User: The target is a helix-turn-helix transcriptional regulator from Bacillus.

Target sequence: MEEKSTSRLEDERRKKGLKLKDVAKDLGIVPQLLNAIEKNRRSVSSQLALKIANYYSKPVEYFFMATRFETRSSKNE

Starting antibody Fv, numbered sequentially along each chain: VH: QVQLVQSGAEVRKPGASVTVSCKTSGYTFTDHNIVWVRQAPGQGLEWMGVINPLFDRKYFAQKFKGRVTLTRDTSTSTVFMELSSLRSDDTAIYYCARLFQAAFSNSPEESGDFWGQGTLVTVSS VL: DIVMTQSPLSLPVTPGEAASISCRSSQSLLLNNGINLLDWYLQKPGQSPQLLIYLASNRYTGVPHRFSGSGSGTEFTLKISRVEAEDVGVYYCMQRFDGYTFGQGTKVEIK

Computed backbone of the complex, before any changes:
Amino acid sequence: MEEKSTSRLEDERRKKGLKLKDVAKDLGIVPQLLNAIEKNRRSVSSQLALKIANYYSKPVEYFFMATRFETRSSKNE
Amino acid sequence: QVQLVQSGAEVRKPGASVTVSCKTSGYTFTDHNIVWVRQAPGQGLEWMGVINPLFDRKYFAQKFKGRVTLTRDTSTSTVFMELSSLRSDDTAIYYCARLFQAAFSNSPEESGDFWGQGTLVTVSS
Amino acid sequence: DIVMTQSPLSLPVTPGEAASISCRSSQSLLLNNGINLLDWYLQKPGQSPQLLIYLASNRYTGVPHRFSGSGSGTEFTLKISRVEAEDVGVYYCMQRFDGYTFGQGTKVEIK
Repeated sequence: MEEKSTSRLEDERRKKGLKLKDVAKDLGIVPQLLNAIEKNRRSVSSQLALKIANYYSKPVEYFFMATRFETRSSKNE
Repeated sequence: QVQLVQSGAEVRKPGASVTVSCKTSGYTFTDHNIVWVRQAPGQGLEWMGVINPLFDRKYFAQKFKGRVTLTRDTSTSTVFMELSSLRSDDTAIYYCARLFQAAFSNSPEESGDFWGQGTLVTVSS
Repeated sequence: DIVMTQSPLSLPVTPGEAASISCRSSQSLLLNNGINLLDWYLQKPGQSPQLLIYLASNRYTGVPHRFSGSGSGTEFTLKISRVEAEDVGVYYCMQRFDGYTFGQGTKVEIK
């Protein structure tokens, strides 16, 4: 059995009709990084997680599991 | 430390508009969203909307869409809530709040739950 | 909008007695990571609301251990193991899954 699902983060962006590159520009990150975050391929620093959550007016827990805050790059979001 | 200080009480006639300000201090204004909640006399808390002051992004309760405008002035760290086409049942105390964020450090400046003192708006003919 | 329904709406209690307040949401507040996006607030007479419990079961800083929260999905409970005079006020559940809607409030009074 194979299930296809999008992350809550990607779903929210698409629901609001926003383009990946435009949101990445707003957040101050490259589109490649935002795409990786949306596909659950990269962890996110707590500072960037908050910035993303506030961008969509959602709590951080709506988008990110606690284990995704354990990154090697948490210093610079 | 973190404070949300609201503008004073207002009296308006039906059909008018009112603006309530919420001046923040003790933290980086653009790092946190501000939520607006009202409470009619003897009634419960009612969420109105939320603003992201960094990007000026907003989200509203369905009941208030079209009547509530949220704005901010980053130079004064202040959020404004305007309610238009006032009715007598808009008489309420209006609160601004910076709500708790559990995902961060235990620093009050980064995570704490903070409410303004409330602003009474009275709408009477 | 998500509708939050509290019961009872009025709860007179004898000092030292336990109190239990129920909150029901019109849709699940449970995330697939096991977190429920439900908070409890207390509004004491003449004051702004103050946070008691966040994410269904965690006590906010400075909240006495007599307060506990439980529940998941669509049904949640706030318990006060021994009500004290300072606990008088109106208790609200609030969802933060989509917006920030509140229950109607439960007024707790000492008798």

Advisor: Every structure and binding effect described here is a computed prediction, not a measurement.

User: What happens with VH Phe55 to Ile plus VH Arg57 to Leu, in CDR-H2?

Advisor: Phe55 rests against target Asp26, Lys51 and Tyr55, while Arg57 touches Tyr55 and hydrogen-bonds to its backbone. The predicted effect is strongly negative. No reliable pose emerges. Leucine cannot make that bond, but neither mutation can be blamed individually.

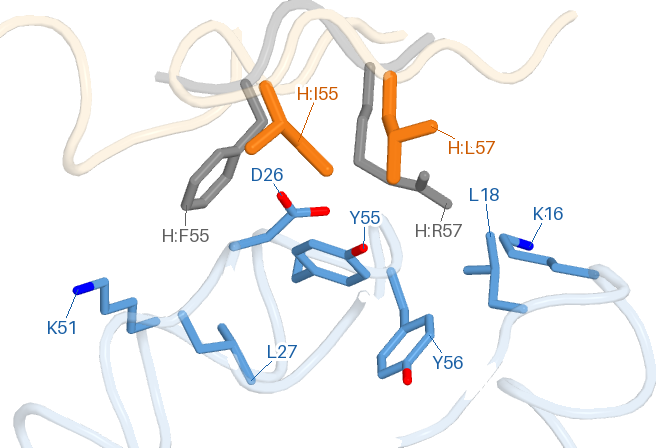
VH Phe55 to Ile and Arg57 to Leu near target Asp26, Lys51 and Tyr55, with old side chains gray, new ones orange and target residues blue. Here and below, any dashes link polar atoms that lie close in one sampled model; only those that persist from model to model count as bonds in the text.

User: And VL Ile35 to His, in CDR-L1?

Advisor: Ile35 lies against Glu61, in a target helix. This has a large negative predicted effect. The binding mode becomes uncertain; perhaps a polar ring fits poorly there.

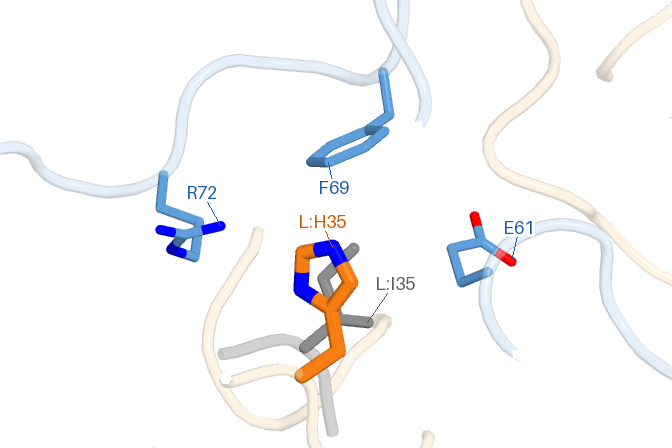
VL Ile35 to His, with target Glu61, Phe69 and Arg72.

User: What about VH Leu54 to Glu with VH Ala102 to Leu?

Advisor: Leu54 in CDR-H2 contacts target Lys51, and Ala102 in CDR-H3 grazes Glu61. Together their predicted effect is negative. Glu54 forms a salt bridge with Lys51 and Leu102 meets Glu61, but VH Ala103 leaves target Val60, and VH Phe104 trades Leu50 for Phe69. That rearrangement may outweigh the gains.

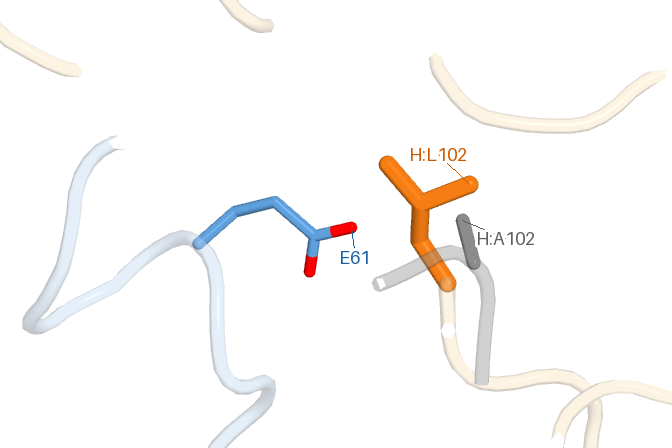
VH Ala102 to Leu beside target Glu61.

User: How does VH Asn33 to Met fare, in CDR-H1?

Advisor: Asn33 sits against target Asn54 and hydrogen-bonds to its backbone. The predicted effect comes out negative. Methionine reaches target Ser57 and Lys58 instead, which probably fails to repay the lost bond.

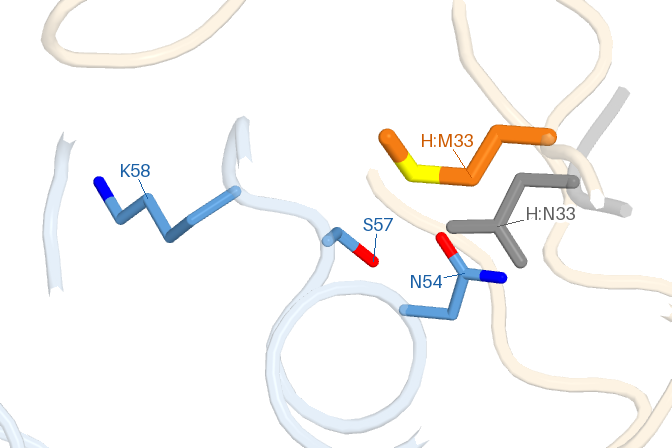
VH Asn33 to Met, with target Asn54, Ser57 and Lys58.

User: Suppose VL Leu31 to Arg comes with VL Phe97 to Trp?

Advisor: Leu31 in CDR-L1 touches target Arg8, Glu61 and Tyr62. Phe97 in CDR-L3 also touches Tyr62, and its backbone hydrogen-bonds to Lys58. For this mutant the predicted effect is sharply negative. No dependable pose remains. Repulsion from Arg8 or crowding at Tyr62 could be responsible.

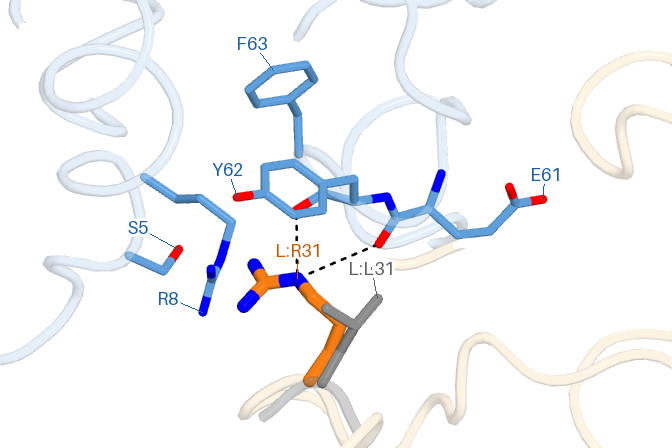
VL Leu31 to Arg near target Arg8, Glu61 and Tyr62.

User: And VH Asn33 to Gly with VH Phe55 to Lys?

Advisor: Asn33 holds target Asn54, while Phe55 spans Asp26, Lys51 and Tyr55. The pair has a negative predicted effect. The pose shifts, Gly33 only skims Asn54, and Lys55 keeps just Asp26. Losing both a hydrogen bond and nonpolar contact is a plausible cause.

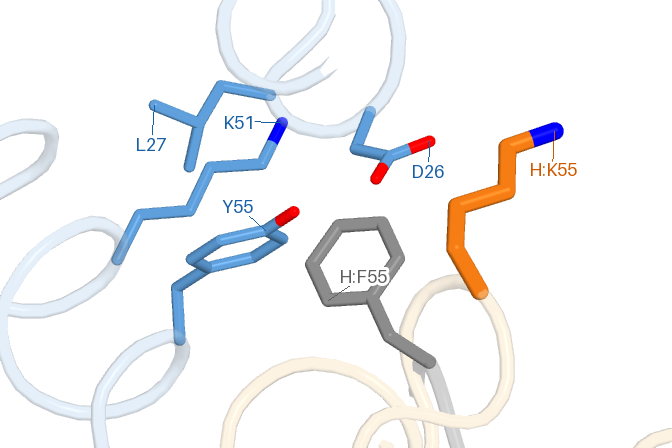
VH Phe55 to Lys, with target Asp26, Lys51 and Tyr55.

User: What does VL Leu55 to Ala do, in CDR-L2?

Advisor: Leu55 just brushes target Glu61. The predicted effect is neutral, so the starting design remains the current lead. Alanine makes no lasting contact. VL Arg96 gains a salt bridge to Glu61, possibly offsetting lost CDR-H3 contacts with target Val60 and Leu50.

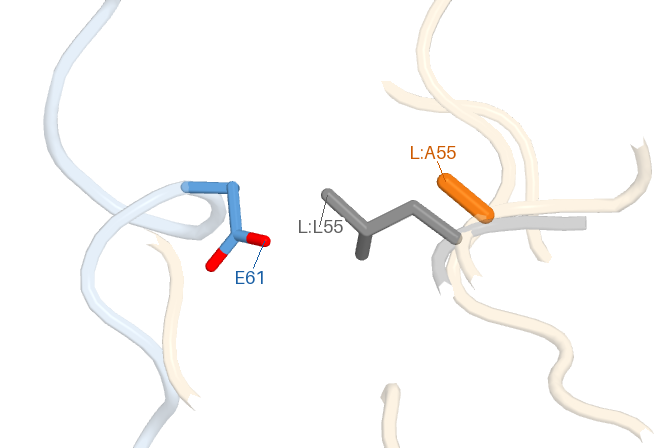
VL Leu55 to Ala beside target Glu61.

User: And VL Leu37 to Tyr, in CDR-L1?

Advisor: Leu37 nestles against the target's loop residue Pro59 and nearby Tyr62. Here the predicted effect is heavily negative. The model finds no convincing pose, suggesting too little room for a ring.

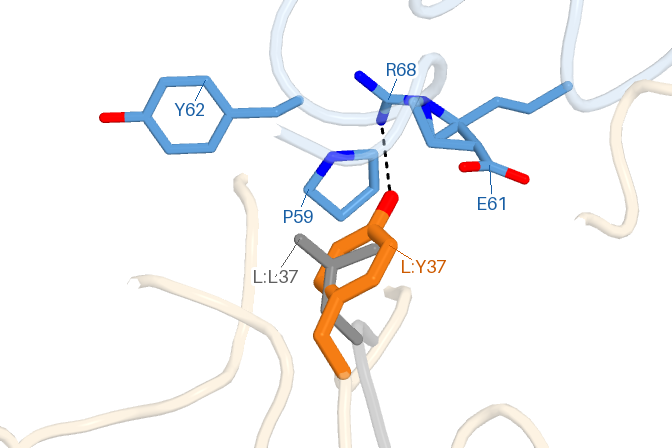
VL Leu37 to Tyr, with target Pro59, Glu61 and Tyr62.

User: How about VH Asp31 to Tyr with VL Arg96 to Gln?

Advisor: The backbone of Asp31 in CDR-H1 hydrogen-bonds to target Asn54, and Arg96 in CDR-L3 leans on Pro59. Their joint predicted effect is negative. The pose is too uncertain for contacts to explain why.

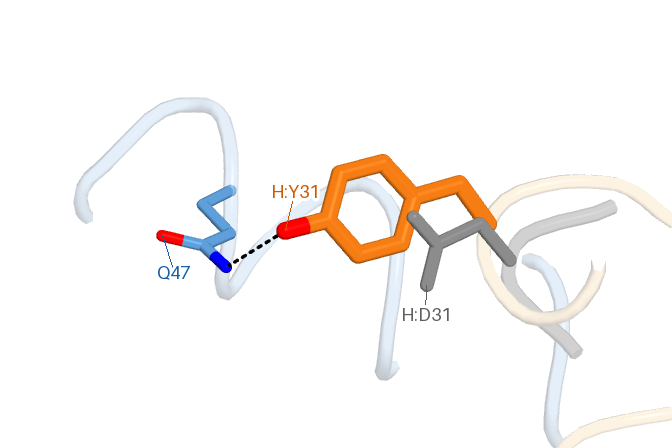
VH Asp31 to Tyr near target Gln47.

User: What about VH Phe55 to Trp?

Advisor: Phe55 covers Asp26, Lys51 and Tyr55, all in target helices. A negative effect is predicted. Tryptophan keeps those partners, adds Leu27 and hydrogen-bonds to the Asp26 backbone, so the contacts do not explain the decline.

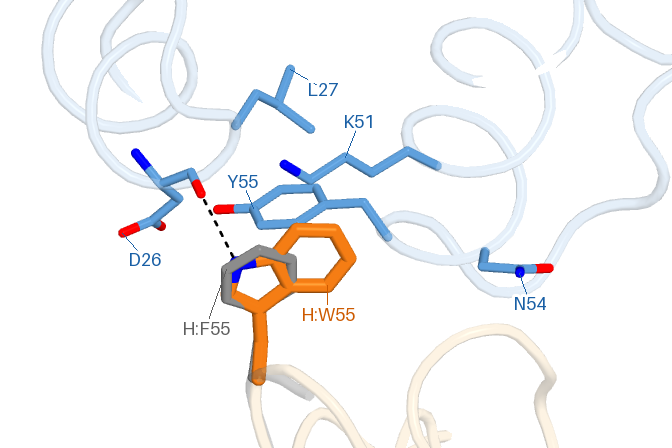
VH Phe55 to Trp, with target Asp26, Leu27, Lys51 and Tyr55.

User: And VH Phe55 to Val?

Advisor: The original ring again touches target Asp26, Lys51 and Tyr55. The predicted effect is positive, and this mutant becomes the current lead. Valine keeps Asp26 and Tyr55 while releasing Lys51. A compact nonpolar group may sit more easily here; the similar isoleucine appeared only alongside the loss of VH Arg57.

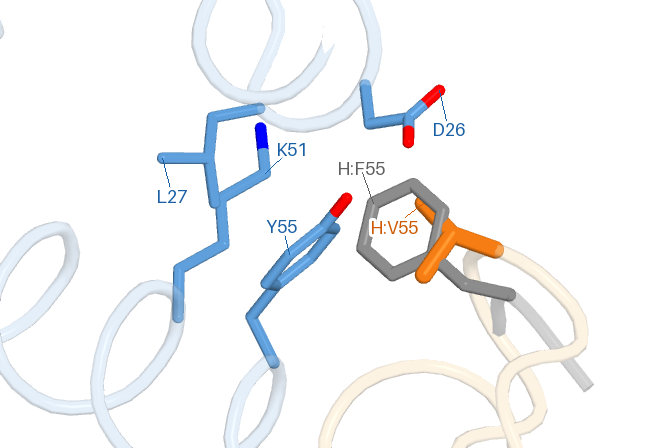
VH Phe55 to Val, with target Asp26, Lys51 and Tyr55.

User: On that lead, what does VH Arg57 to Trp do?

Advisor: Arg57 lies along target Tyr55 and hydrogen-bonds to its backbone. The predicted effect is negative by a wide margin. As in the mutant carrying leucine here, no credible pose results, suggesting a need for a long, flexible hydrogen-bond donor.

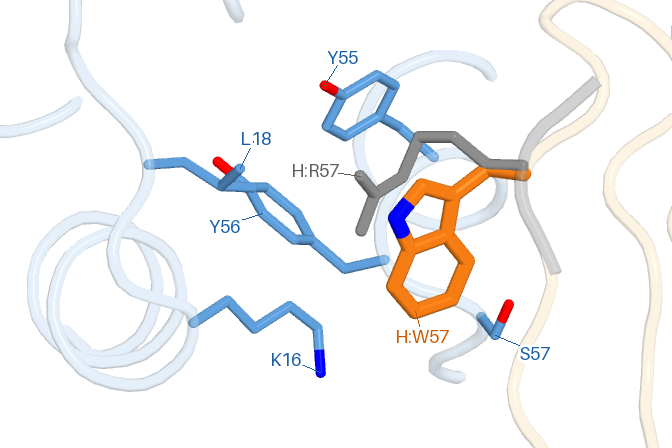
VH Arg57 to Trp near target Lys16, Tyr55 and Tyr56.

User: And VL Leu37 to Val?

Advisor: Leu37 bridges target Pro59 and Tyr62. Shortening it has a negative predicted effect. Valine retains only Pro59, and new hydrogen bonds elsewhere do not compensate. With tyrosine also disfavored, leucine's size seems well matched.

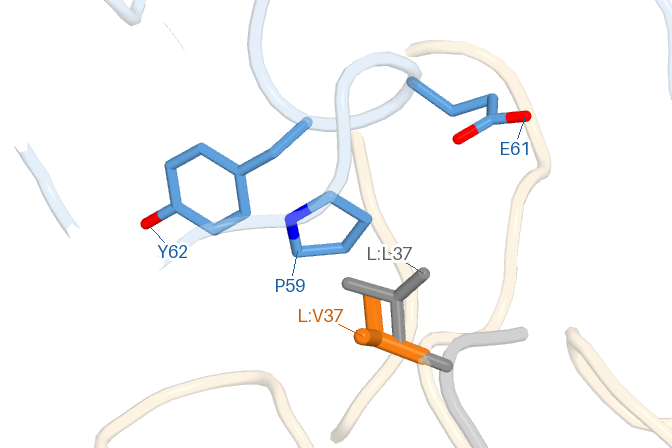
VL Leu37 to Val, with target Pro59 and Tyr62.

User: What about VL Leu30 to Tyr, in CDR-L1?

Advisor: Leu30 has no persistent target contact. The predicted effect is negligible, and the current lead stays. Tyrosine only grazes target Arg8, probably too lightly to matter.

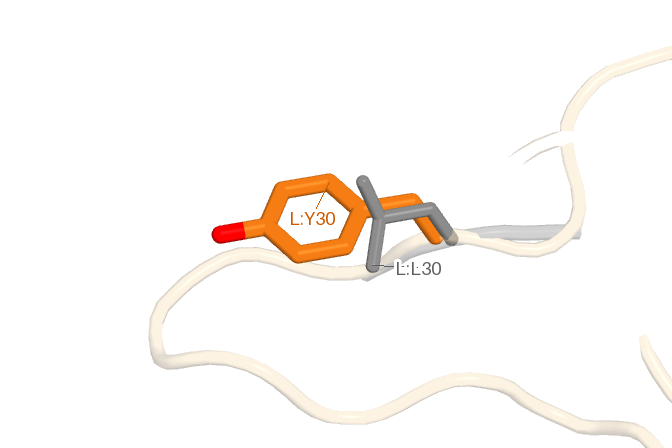
VL Leu30 to Tyr, with no target residue close enough to draw.

User: And VH Leu54 to Gln?

Advisor: Leu54 rests on target Lys51. Essentially no effect is predicted, so the mutation is not kept. Glutamine hardly reaches Lys51, implying that this contact contributes little.

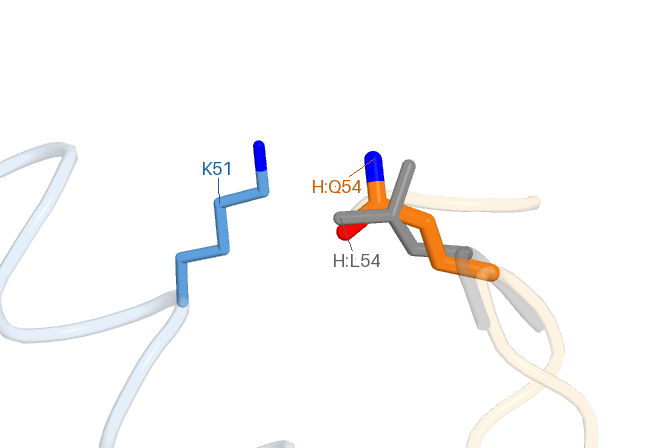
VH Leu54 to Gln beside target Lys51.

User: How does VH Asn33 to Gln fare?

Advisor: Asn33 supplies a hydrogen bond to the backbone of target Asn54. The predicted effect is large and negative. Glutamine moves to Ser57, and VL loses contacts with target Pro59 and Glu61. All three replacements lose that bond, so asparagine's exact reach appears important.

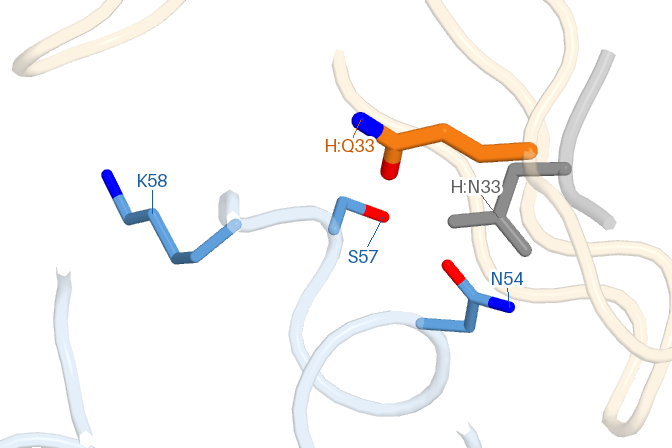
VH Asn33 to Gln, with target Asn54, Ser57 and Lys58.

User: And VL Phe97 to Ile with VL Tyr100 to Asp, in CDR-L3?

Advisor: Phe97 touches target Tyr62 and bonds to Lys58 through its backbone, while Tyr100 skims Ser57. The combination has a positive predicted effect and becomes the current lead. Ile97 preserves both interactions, Asp100 makes no stable contact, and VL Asp98 loses its salt bridge to Lys58. Less bulk may help, but the contacts do not explain the gain, and neither mutation can be credited alone.

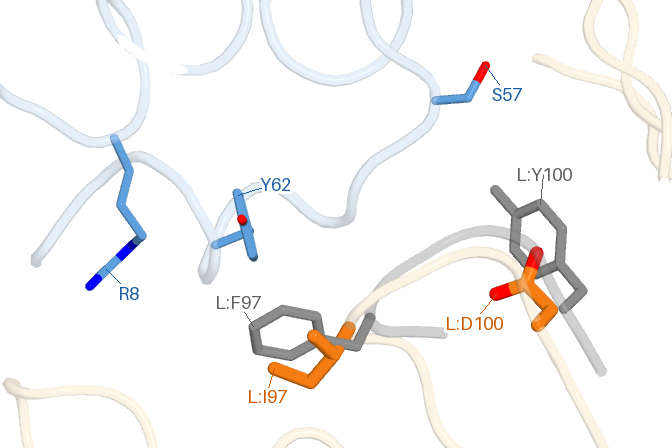
VL Phe97 to Ile and Tyr100 to Asp, with target Arg8, Ser57 and Tyr62.

User: Which design is best overall?

Advisor: The one carrying VH Phe55 to Val, VL Phe97 to Ile and VL Tyr100 to Asp. Its predicted effect relative to the start is strongly positive, and its interface is modelled with confidence.

Final sequence: VH: QVQLVQSGAEVRKPGASVTVSCKTSGYTFTDHNIVWVRQAPGQGLEWMGVINPLVDRKYFAQKFKGRVTLTRDTSTSTVFMELSSLRSDDTAIYYCARLFQAAFSNSPEESGDFWGQGTLVTVSS VL: DIVMTQSPLSLPVTPGEAASISCRSSQSLLLNNGINLLDWYLQKPGQSPQLLIYLASNRYTGVPHRFSGSGSGTEFTLKISRVEAEDVGVYYCMQRIDGDTFGQGTKVEIK

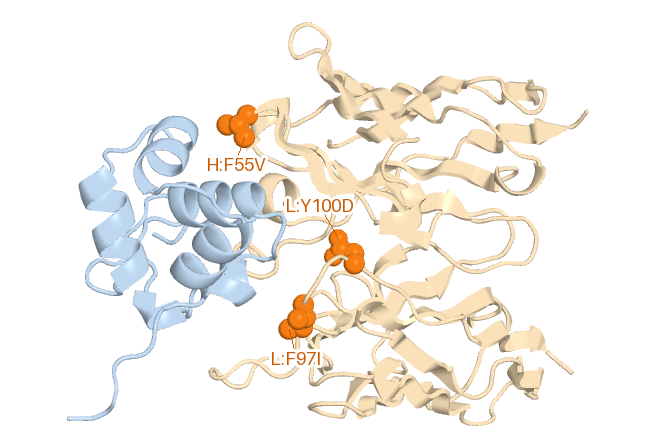
The final complex, with the target pale blue, the binder pale orange and mutated side chains as orange spheres.

User: What does this target want from a binder?

Advisor: The predictions favor hydrogen bonds around target Asn54 and Tyr55, with well-fitted nonpolar packing around Pro59 to Tyr62.

On VH, that means the short amide of Asn33 at target Asn54, supported by Asn52 and the Asp31 backbone. It also means compact Val55 against target Asp26 and Tyr55, and arginine at position 57, although in the final model VH Tyr59 supplies the bond to the Tyr55 backbone. In CDR-H3, Gln101, Ala103 and Phe104 together cover target Leu50, Val60 and Phe69.

On VL, medium aliphatic side chains are favored: Leu37 on target Pro59 and Tyr62, Ile35 on Glu61, and probably Leu31 and Ile97 on Tyr62. VL positions 30 and 55 and VH position 54 look more tolerant.

The predictions argue against replacing VH Asn33, trimming VL Leu37, or putting bulky rings at VH 55, VH 57, VL 35 or VL 37. An extra contact or salt bridge does not by itself improve predicted binding.